Engineer: The target is a leucine-rich repeat protein from Rubripirellula obstinata, possibly just one domain of it, and the binder is a nanobody.

Target sequence: MQANVQCVYLRCLPANDNDLRAIGSFHRCEAIDLGGTDISDAGVHHLVGMTNLQYLFLWHTGISDASVDSITNLPQLQILSVYNTAITDHGVKILNRSLPNCLICLEDDRYLFGDYRDSEALNLFLAT

Starting nanobody: QVQLVESGGGLVQAGGSLRLSCAASGRTSGIFVMAWFRQAPGKEREFVAAVYRDGNTNYADSVKGRFTISRDNAKNTVFLQMNSLKPEDTAVYYCAAANIYGGRFTARLARYWGQGTQVTVSS

Co-folded model of the target and the binder:
């Protein structure tokens, strides 16, 4: 799996923490959609080295505040979706403090981004 | 679904005060930010103030020092205390809400809107 992979889209697939170990090698990857997958906090740890990530969708996964430290190590993160997870208001406050320019979505964000695979809709949102 | 209902608008003389309220009902446990926007005739809707569930606040420069936003998390109600009102504050004031944190809260980010309440400041 090669350094030129820029996007990983696994939404609602039975992806798990083992799959994230391989994905974590895509160091140039800018976007990952793992919403509705079987990942947990241990899986999120594999993402720590992906310093080019800008968009991370983790909604409907088994993550919790234990993932917050790993997520705060993603310095370029602009959009983080974590609705229907075990991340608490405490975790959200830490995320905002560490990543003050990152938009944290705590509910279904399709009203903002559509299905983000439509890069035109996301590009329009980011341009404004 | 979430419904937002504003109250407290009206007519006031310049230099006076008003207090706006907005009550949220429905699935309100998912509301992290509540905010006020306003729209004067012939102008675009503009941000006034926001308050987050953790108590963090933001204000537009044009109202800073004169307006205070606060919220009662138990009742899912946001308030806007407006002091030292000017004719330029005349607008329809809209309550807005979403379950997001971070960045600058703009009208595009709002998921839920109230019907608006008129504030008129006479000279």
């Amino acid at each position: 799996m090669q350094a030129n992979v820029q996007c990983v889209y696994l939404r609602c697939l039975p992806a798990n923490d083992n799959d994230l170990r391989a994905i974590g090698s895509f160091h140039r990857c800018e976007a990952i959609d793992l919403g509705g997958t079987d990942i947990s906090d241990a899986g999120v740890h594999h993402l720590v080295g992906m310093t080019n990530l800008q968009y991370l969708f983790l909604w409907h996964t088994g993550i919790s505040d234990a993932s917050v430290d790993s997520i705060t190590n993603l310095p370029q993160l602009q959009i983080l979706s974590v609705y229907n997870t075990a991340i608490t208001d405490h975790g959200v406050k830490i995320l905002n403090r560490s990543l003050p320019n990152c938009l944290i979505c705590l509910e279904d964000d399709r009203y903002l981004f559509g299905d983000y695979r439509d890069s035109e809709a996301l590009n329009l949102f980011l341009a404004t | 679904q979430v419904q937002l209902v504003e109250s407290g608008g009206g007519l006031v003389q310049a230099g006076g005060s008003l207090r706006l309220s907005c009550a949220a009902s429905g699935r309100t446990s998912g509301i992290f930010v509540m905010a006020w926007f306003r729209q004067a005739p012939g102008k675009e809707r503009e941000f006034v103030a926001a308050v987050y569930r953790d108590g963090n606040t933001n204000y537009a420069d044009s109202v800073k020092g004169r307006f205070t936003i606060s919220r009662d998390n138990a009742k899912n109600t946001v308030f806007l205390q407006m002091n030292s009102l000017k004719p330029e504050d005349t607008a329809v004031y809209y309550c807005a809400a979403a379950n997001i944190y971070g960045g600058r809260f703009t009208a595009r980010l709002a998921r839920y809107w109230g019907q608006g309440t008129q504030v008129t400041v006479s000279s």

How does this design sit on the target?

Analyst: Mostly through CDR3, with residues numbered sequentially along each chain rather than by an antibody scheme. The binder's Asn99 and Tyr101 form backbone hydrogen bonds with the target's Leu106 and Ile104, running along a strand. The binder's Ile100 and Leu109 rest against the target's Leu103, and its Arg108 against the target's Phe125. There are salt bridges from the binder's Arg111 to the target's Glu107 and from Arg53, in CDR2, to the target's Asp89. In CDR1, Phe32 leans on the target's Leu106.

All structures and outcomes here are computed predictions, not measurements. Each variant is compared with the baseline, the best design up to that point.

Engineer: Is the binder weaker or stronger with Asp54→Glu?

Analyst: Weaker, by prediction, so the baseline stays. Asp54, in CDR2, only grazes the target's Lys93, while the longer glutamate grazes the target's Asp89 instead. Moving a negative charge from beside a lysine to beside another acid may be unfavorable, though both contacts are marginal.

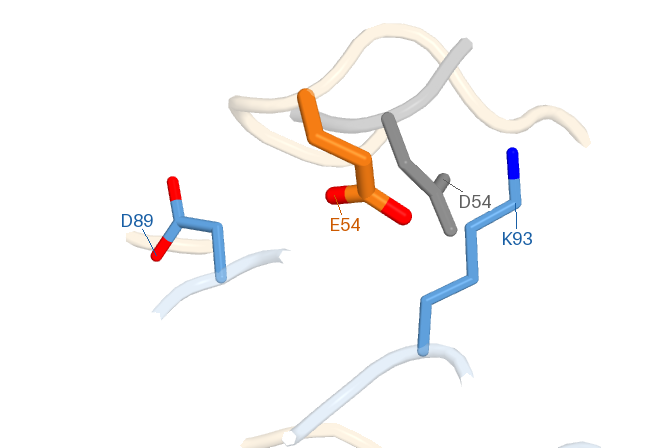
Asp54→Glu near the target's Asp89 and Lys93, with the old side chain in gray, the new one in orange and target residues in blue. Throughout, dashed lines are the polar contacts of just the one model drawn; some don't hold up in repeat predictions, and the text doesn't count them.

Engineer: With Leu109→Val, would the binder hold the target more firmly?

Analyst: No, less firmly in the prediction. Leu109 lies against a hydrophobic patch formed by the target's Leu103, Leu112 and Phe125. Valine keeps both leucines and the backbone hydrogen bond to the target's Tyr111, but it no longer reaches Phe125. A new backbone bond from the binder's Gly103 to the target's Cys102 apparently does not compensate. The patch seems to need leucine's length.

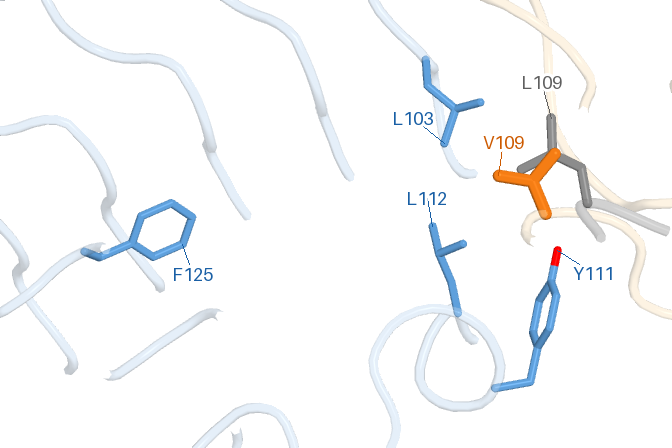
Leu109→Val with the target's Leu103, Tyr111, Leu112 and Phe125.

Engineer: If Ile100→Leu goes in, is the complex more or less stable?

Analyst: More stable, as modelled, and this becomes the baseline. Both side chains press against the target's Leu103, so the contacts do not explain the gain. Leucine branches one carbon farther from the backbone, which might let the same hydrophobic bulk settle more comfortably.

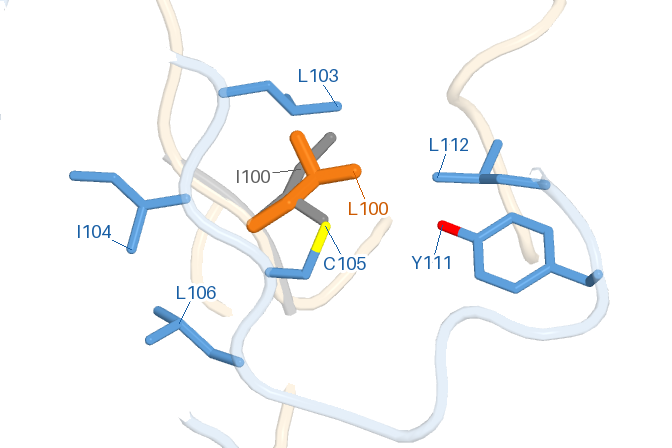
Ile100→Leu beside the target's Leu103 to Leu106, Tyr111 and Leu112.

Engineer: Does Asn99→Met make binding weaker or stronger?

Analyst: Much weaker, the prediction says. Asn99 grips the backbone of the target's Leu106 through both its own backbone and its side-chain amide. Methionine keeps the backbone pairing and still touches the target's Leu106 and Glu107, but cannot supply the amide's hydrogen bond.

Elsewhere, the binder's Gly103 loses the backbone bond it makes to the target's Pro100 in this baseline, and the binder's Arg111 stops packing against Glu107. The binder's Phe32 picks up the target's Asp89. I infer that the amide helps hold the whole loop in place.

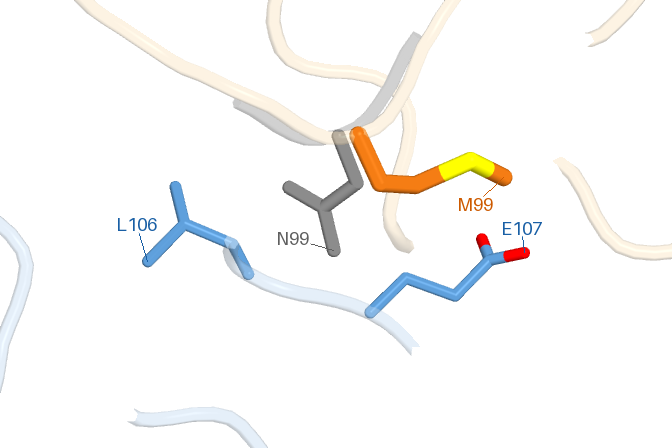
Asn99→Met with the target's Leu106 and Glu107.

Engineer: Would Arg111→Ser give the binder a firmer hold?

Analyst: No, a far looser one is predicted. The binder's Arg111 lies against the target's Glu107 and Tyr111, forms the salt bridge with Glu107 and donates a hydrogen bond to the backbone of the target's Asp108. With serine, no reliable binding position emerges. A short, neutral side chain presumably cannot replace arginine's reach and charge at this acidic loop.

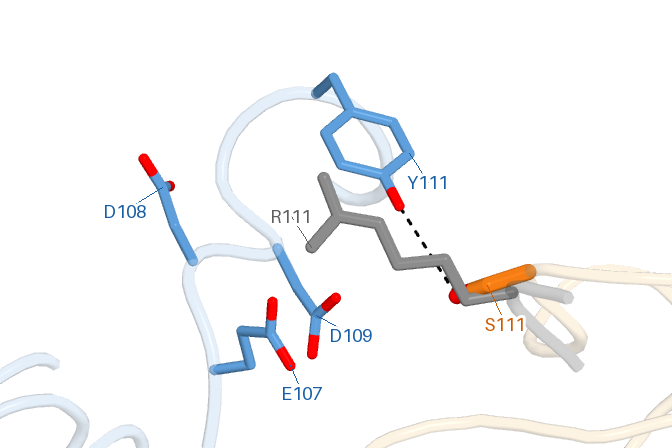
Arg111→Ser with the target's Glu107, Asp108, Asp109 and Tyr111.

Engineer: Take Leu100→Asp together with Arg108→Gly. More or less stable?

Analyst: The complex is predicted to be much less stable, and the binder's placement becomes uncertain. In the baseline, Leu100 rests on the target's Leu103, while Arg108 just brushes the target's Leu112. Aspartate would bring a charge to a greasy surface, and glycine would remove a side chain and loosen CDR3. Either could hurt, and this variant cannot separate them.

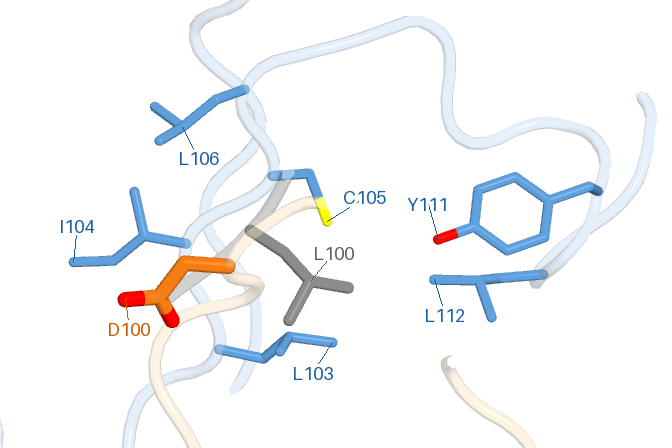
Leu100→Asp, with the variant laid onto the earlier design's pose, beside the target's Leu103 to Leu106, Tyr111 and Leu112.

Engineer: What about Tyr101→Val, weaker or stronger?

Analyst: Stronger in the prediction, so it joins Leu100 in the baseline. Tyrosine lies against the target's helix at Val92 and Asn96. Valine gives up Val92, keeps Asn96 and now packs against the target's Ile104, while preserving the backbone hydrogen bond to that residue. Small β-branched side chains favor an extended backbone, which may suit this pairing with the target's strand.

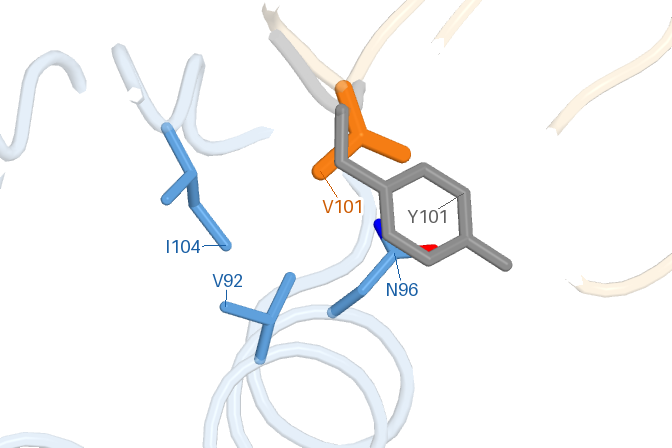
Tyr101→Val with the target's Val92, Asn96 and Ile104.

Engineer: Would the binder hold on more firmly with its Tyr112→Gln?

Analyst: No, far less firmly by prediction, and it has no dependable position on the target. The tyrosine makes only glancing contact with the target's Glu107, so direct contacts do not account for this. Its ring might support the base of CDR3, next to the binder's Arg111, but that is conjecture.

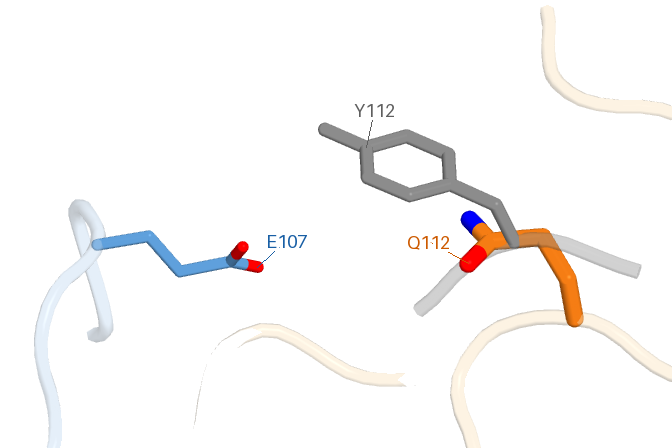
The binder's Tyr112→Gln near the target's Glu107.

Engineer: Does Arg53→Lys leave the complex more or less stable?

Analyst: About equally stable, as computed, so the baseline keeps arginine. Lysine preserves the salt bridge to the target's Asp89 and also packs against that residue. Either positive side chain appears to serve.

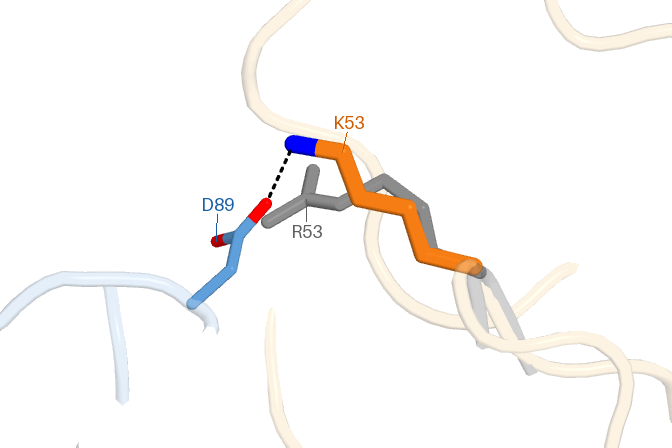
Arg53→Lys with the target's Asp89.

Engineer: And Phe32→Tyr combined with Arg53→Lys, weaker or stronger?

Analyst: Predicted stronger, and both substitutions enter the baseline. Tyrosine sits against the target's Val92 and Leu106, just as phenylalanine does by this stage, and lysine maintains the bridge to Asp89. Since lysine alone makes little difference, the gain probably comes from tyrosine, alone or in concert with it. The added hydroxyl shows no new hydrogen bond, so the contacts leave the reason open.

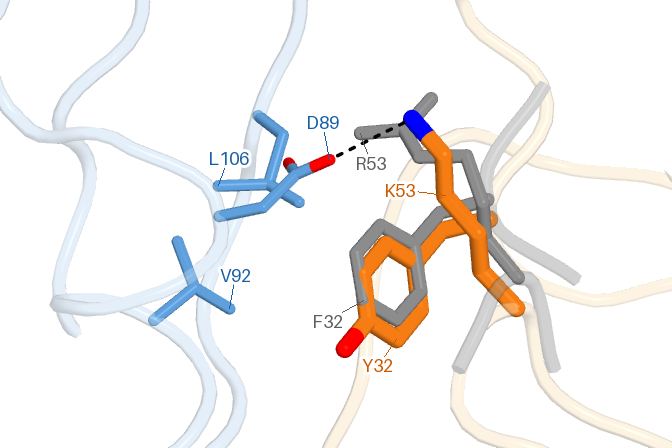
Phe32→Tyr and Arg53→Lys with the target's Asp89, Val92 and Leu106.

Engineer: With Gly30→Ser and Arg111→Gly together, is the hold firmer?

Analyst: No, it is expected to be much less firm. Position 30, in CDR1, skims the target's Glu107 either way. Glycine at 111 keeps no consistent contact, giving up arginine's interactions with the target's Glu107, Asp108 and Tyr111. The binder's Val101 also loses the target's Asn96, and its Leu109 loses the backbone bond to the target's Tyr111. Given the earlier serine result at 111, removing arginine is the likelier cause, though Gly30→Ser is not tested alone.

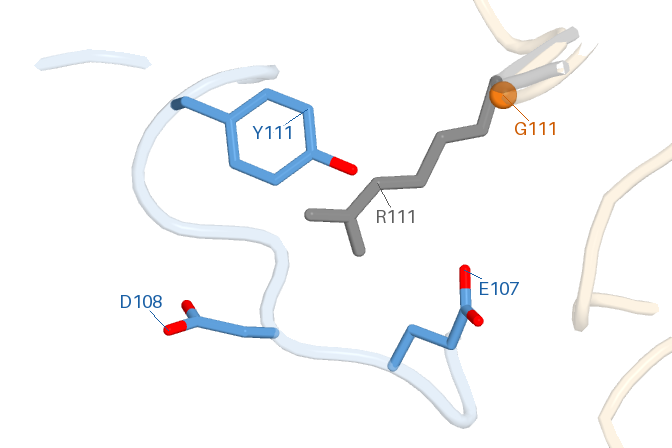
Arg111→Gly with the target's Glu107, Asp108 and Tyr111.

Engineer: If Lys53→Arg and Leu100→Gly both go in, is the complex more or less stable?

Analyst: Much less stable in the prediction, with no trustworthy arrangement of the partners. In the baseline, Lys53 pairs with the target's Asp89 and Leu100 covers the target's Leu103. Arginine makes that same salt bridge in earlier designs, so suspicion falls on glycine, which would uncover Leu103 and make the loop more flexible. This pair does not establish that by itself.

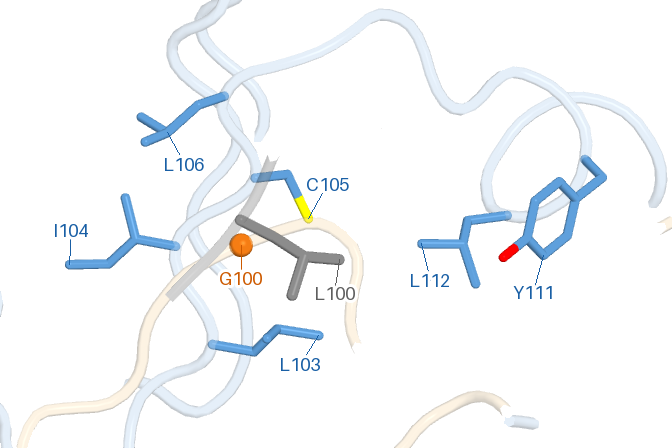
Leu100→Gly beside the target's Leu103 to Leu106, Tyr111 and Leu112.

Engineer: Is Asn99→Val weaker or stronger?

Analyst: Far weaker, as modelled. Asparagine's contacts with the target's Leu106 and Glu107 give way to an uncertain placement of the whole binder. Valine and methionine differ in shape, but neither offers a side-chain hydrogen bond to the Leu106 backbone, which supports the idea that the amide matters.

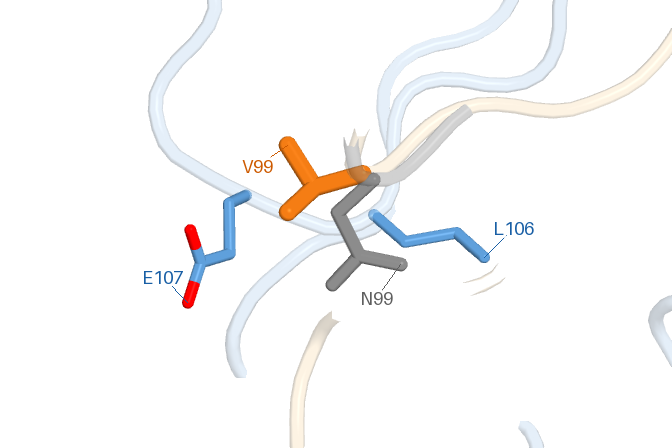
Asn99→Val with the target's Leu106 and Glu107.

Engineer: Would Val101→Glu tighten the binder's hold?

Analyst: No, the predicted hold is much looser, and no convincing complex forms. Valine fits against the target's Asn96 and Ile104 while its backbone pairs with Ile104. Glutamate would carry a charge into that partly hydrophobic space, probably at a high cost in lost hydration. Tyrosine and valine, which both fare better, are uncharged.

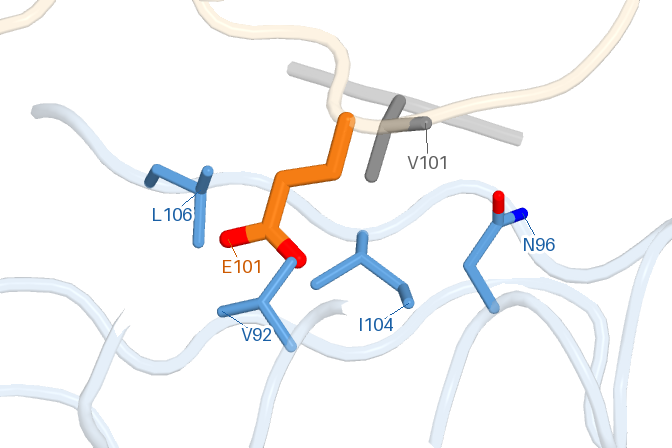
Val101→Glu, with the variant laid onto the earlier design's pose, near the target's Val92, Asn96, Ile104 and Leu106.

Engineer: More or less stable with Leu100→Ile and Val101→Glu together?

Analyst: Far less stable by prediction, again without a settled binding position. The substitutions alter neighbors that contact the target's Leu103, Asn96 and Ile104. Glutamate alone is enough for a loss this large, and isoleucine does not rescue it. Whether isoleucine adds a penalty here cannot be told.

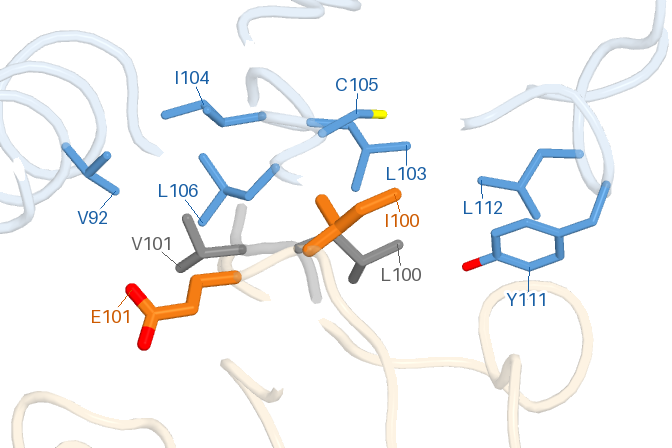
Val101→Glu and Leu100→Ile, with the variant laid onto the earlier design's pose, near the target's Val92, Leu103 to Leu106, Tyr111 and Leu112.

Engineer: Is the binder weaker or stronger with Arg111→Asn?

Analyst: Much weaker in the prediction, and its position on the target is unresolved. Asparagine can donate hydrogen bonds, but it lacks the charge for a salt bridge with the target's Glu107, and probably the length to reach the target's Asp108 and Tyr111. As with serine, polarity alone seems insufficient.

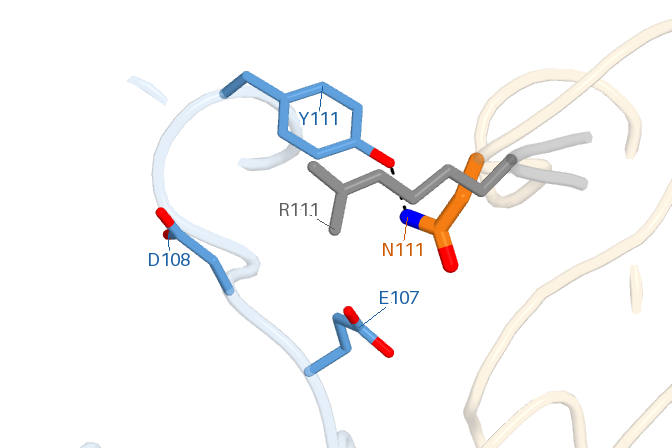
Arg111→Asn with the target's Glu107, Asp108 and Tyr111.

Engineer: Which design comes out best overall?

Analyst: The one carrying Phe32→Tyr, Arg53→Lys, Ile100→Leu and Tyr101→Val. It is predicted to bind far better than the starting design, with a confidently modelled interface.

Final nanobody: QVQLVESGGGLVQAGGSLRLSCAASGRTSGIYVMAWFRQAPGKEREFVAAVYKDGNTNYADSVKGRFTISRDNAKNTVFLQMNSLKPEDTAVYYCAAANLVGGRFTARLARYWGQGTQVTVSS

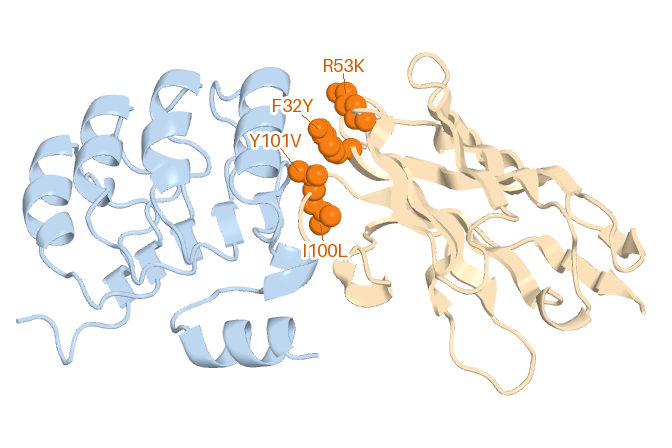
The whole final complex, with the target in pale blue, the binder in pale orange and the side chains that differ from the start as orange spheres.

Engineer: So what does this target want from a binder?

Analyst: The predictions favor a CDR3 that pairs with the target's backbone at Ile104 and Leu106, and at Pro100 through the binder's Gly103. Along that stretch, they favor the binder's Asn99 for its amide, Leu100 against the target's Leu103, and a compact, uncharged Val101 against the target's Ile104. The binder's Leu109 spans the hydrophobic patch out to the target's Phe125. Its Arg108 also meets Phe125 and hydrogen-bonds to the target's Thr128, though its contribution is never isolated.

On either side, they favor positive charges facing the target's acids: the binder's Arg111 at Glu107, and lysine or arginine at 53 for Asp89. Tyrosine is favored at the binder's 32, alongside Lys53, and is worth keeping at its 112 despite little direct contact.

On the binder, they argue against hydrophobic replacements for Asn99, a shorter side chain at 109, short neutral residues at 111 and glutamate at 54 or 101. Aspartate and glycine at 100 also look unfavorable, although each appears only alongside another substitution.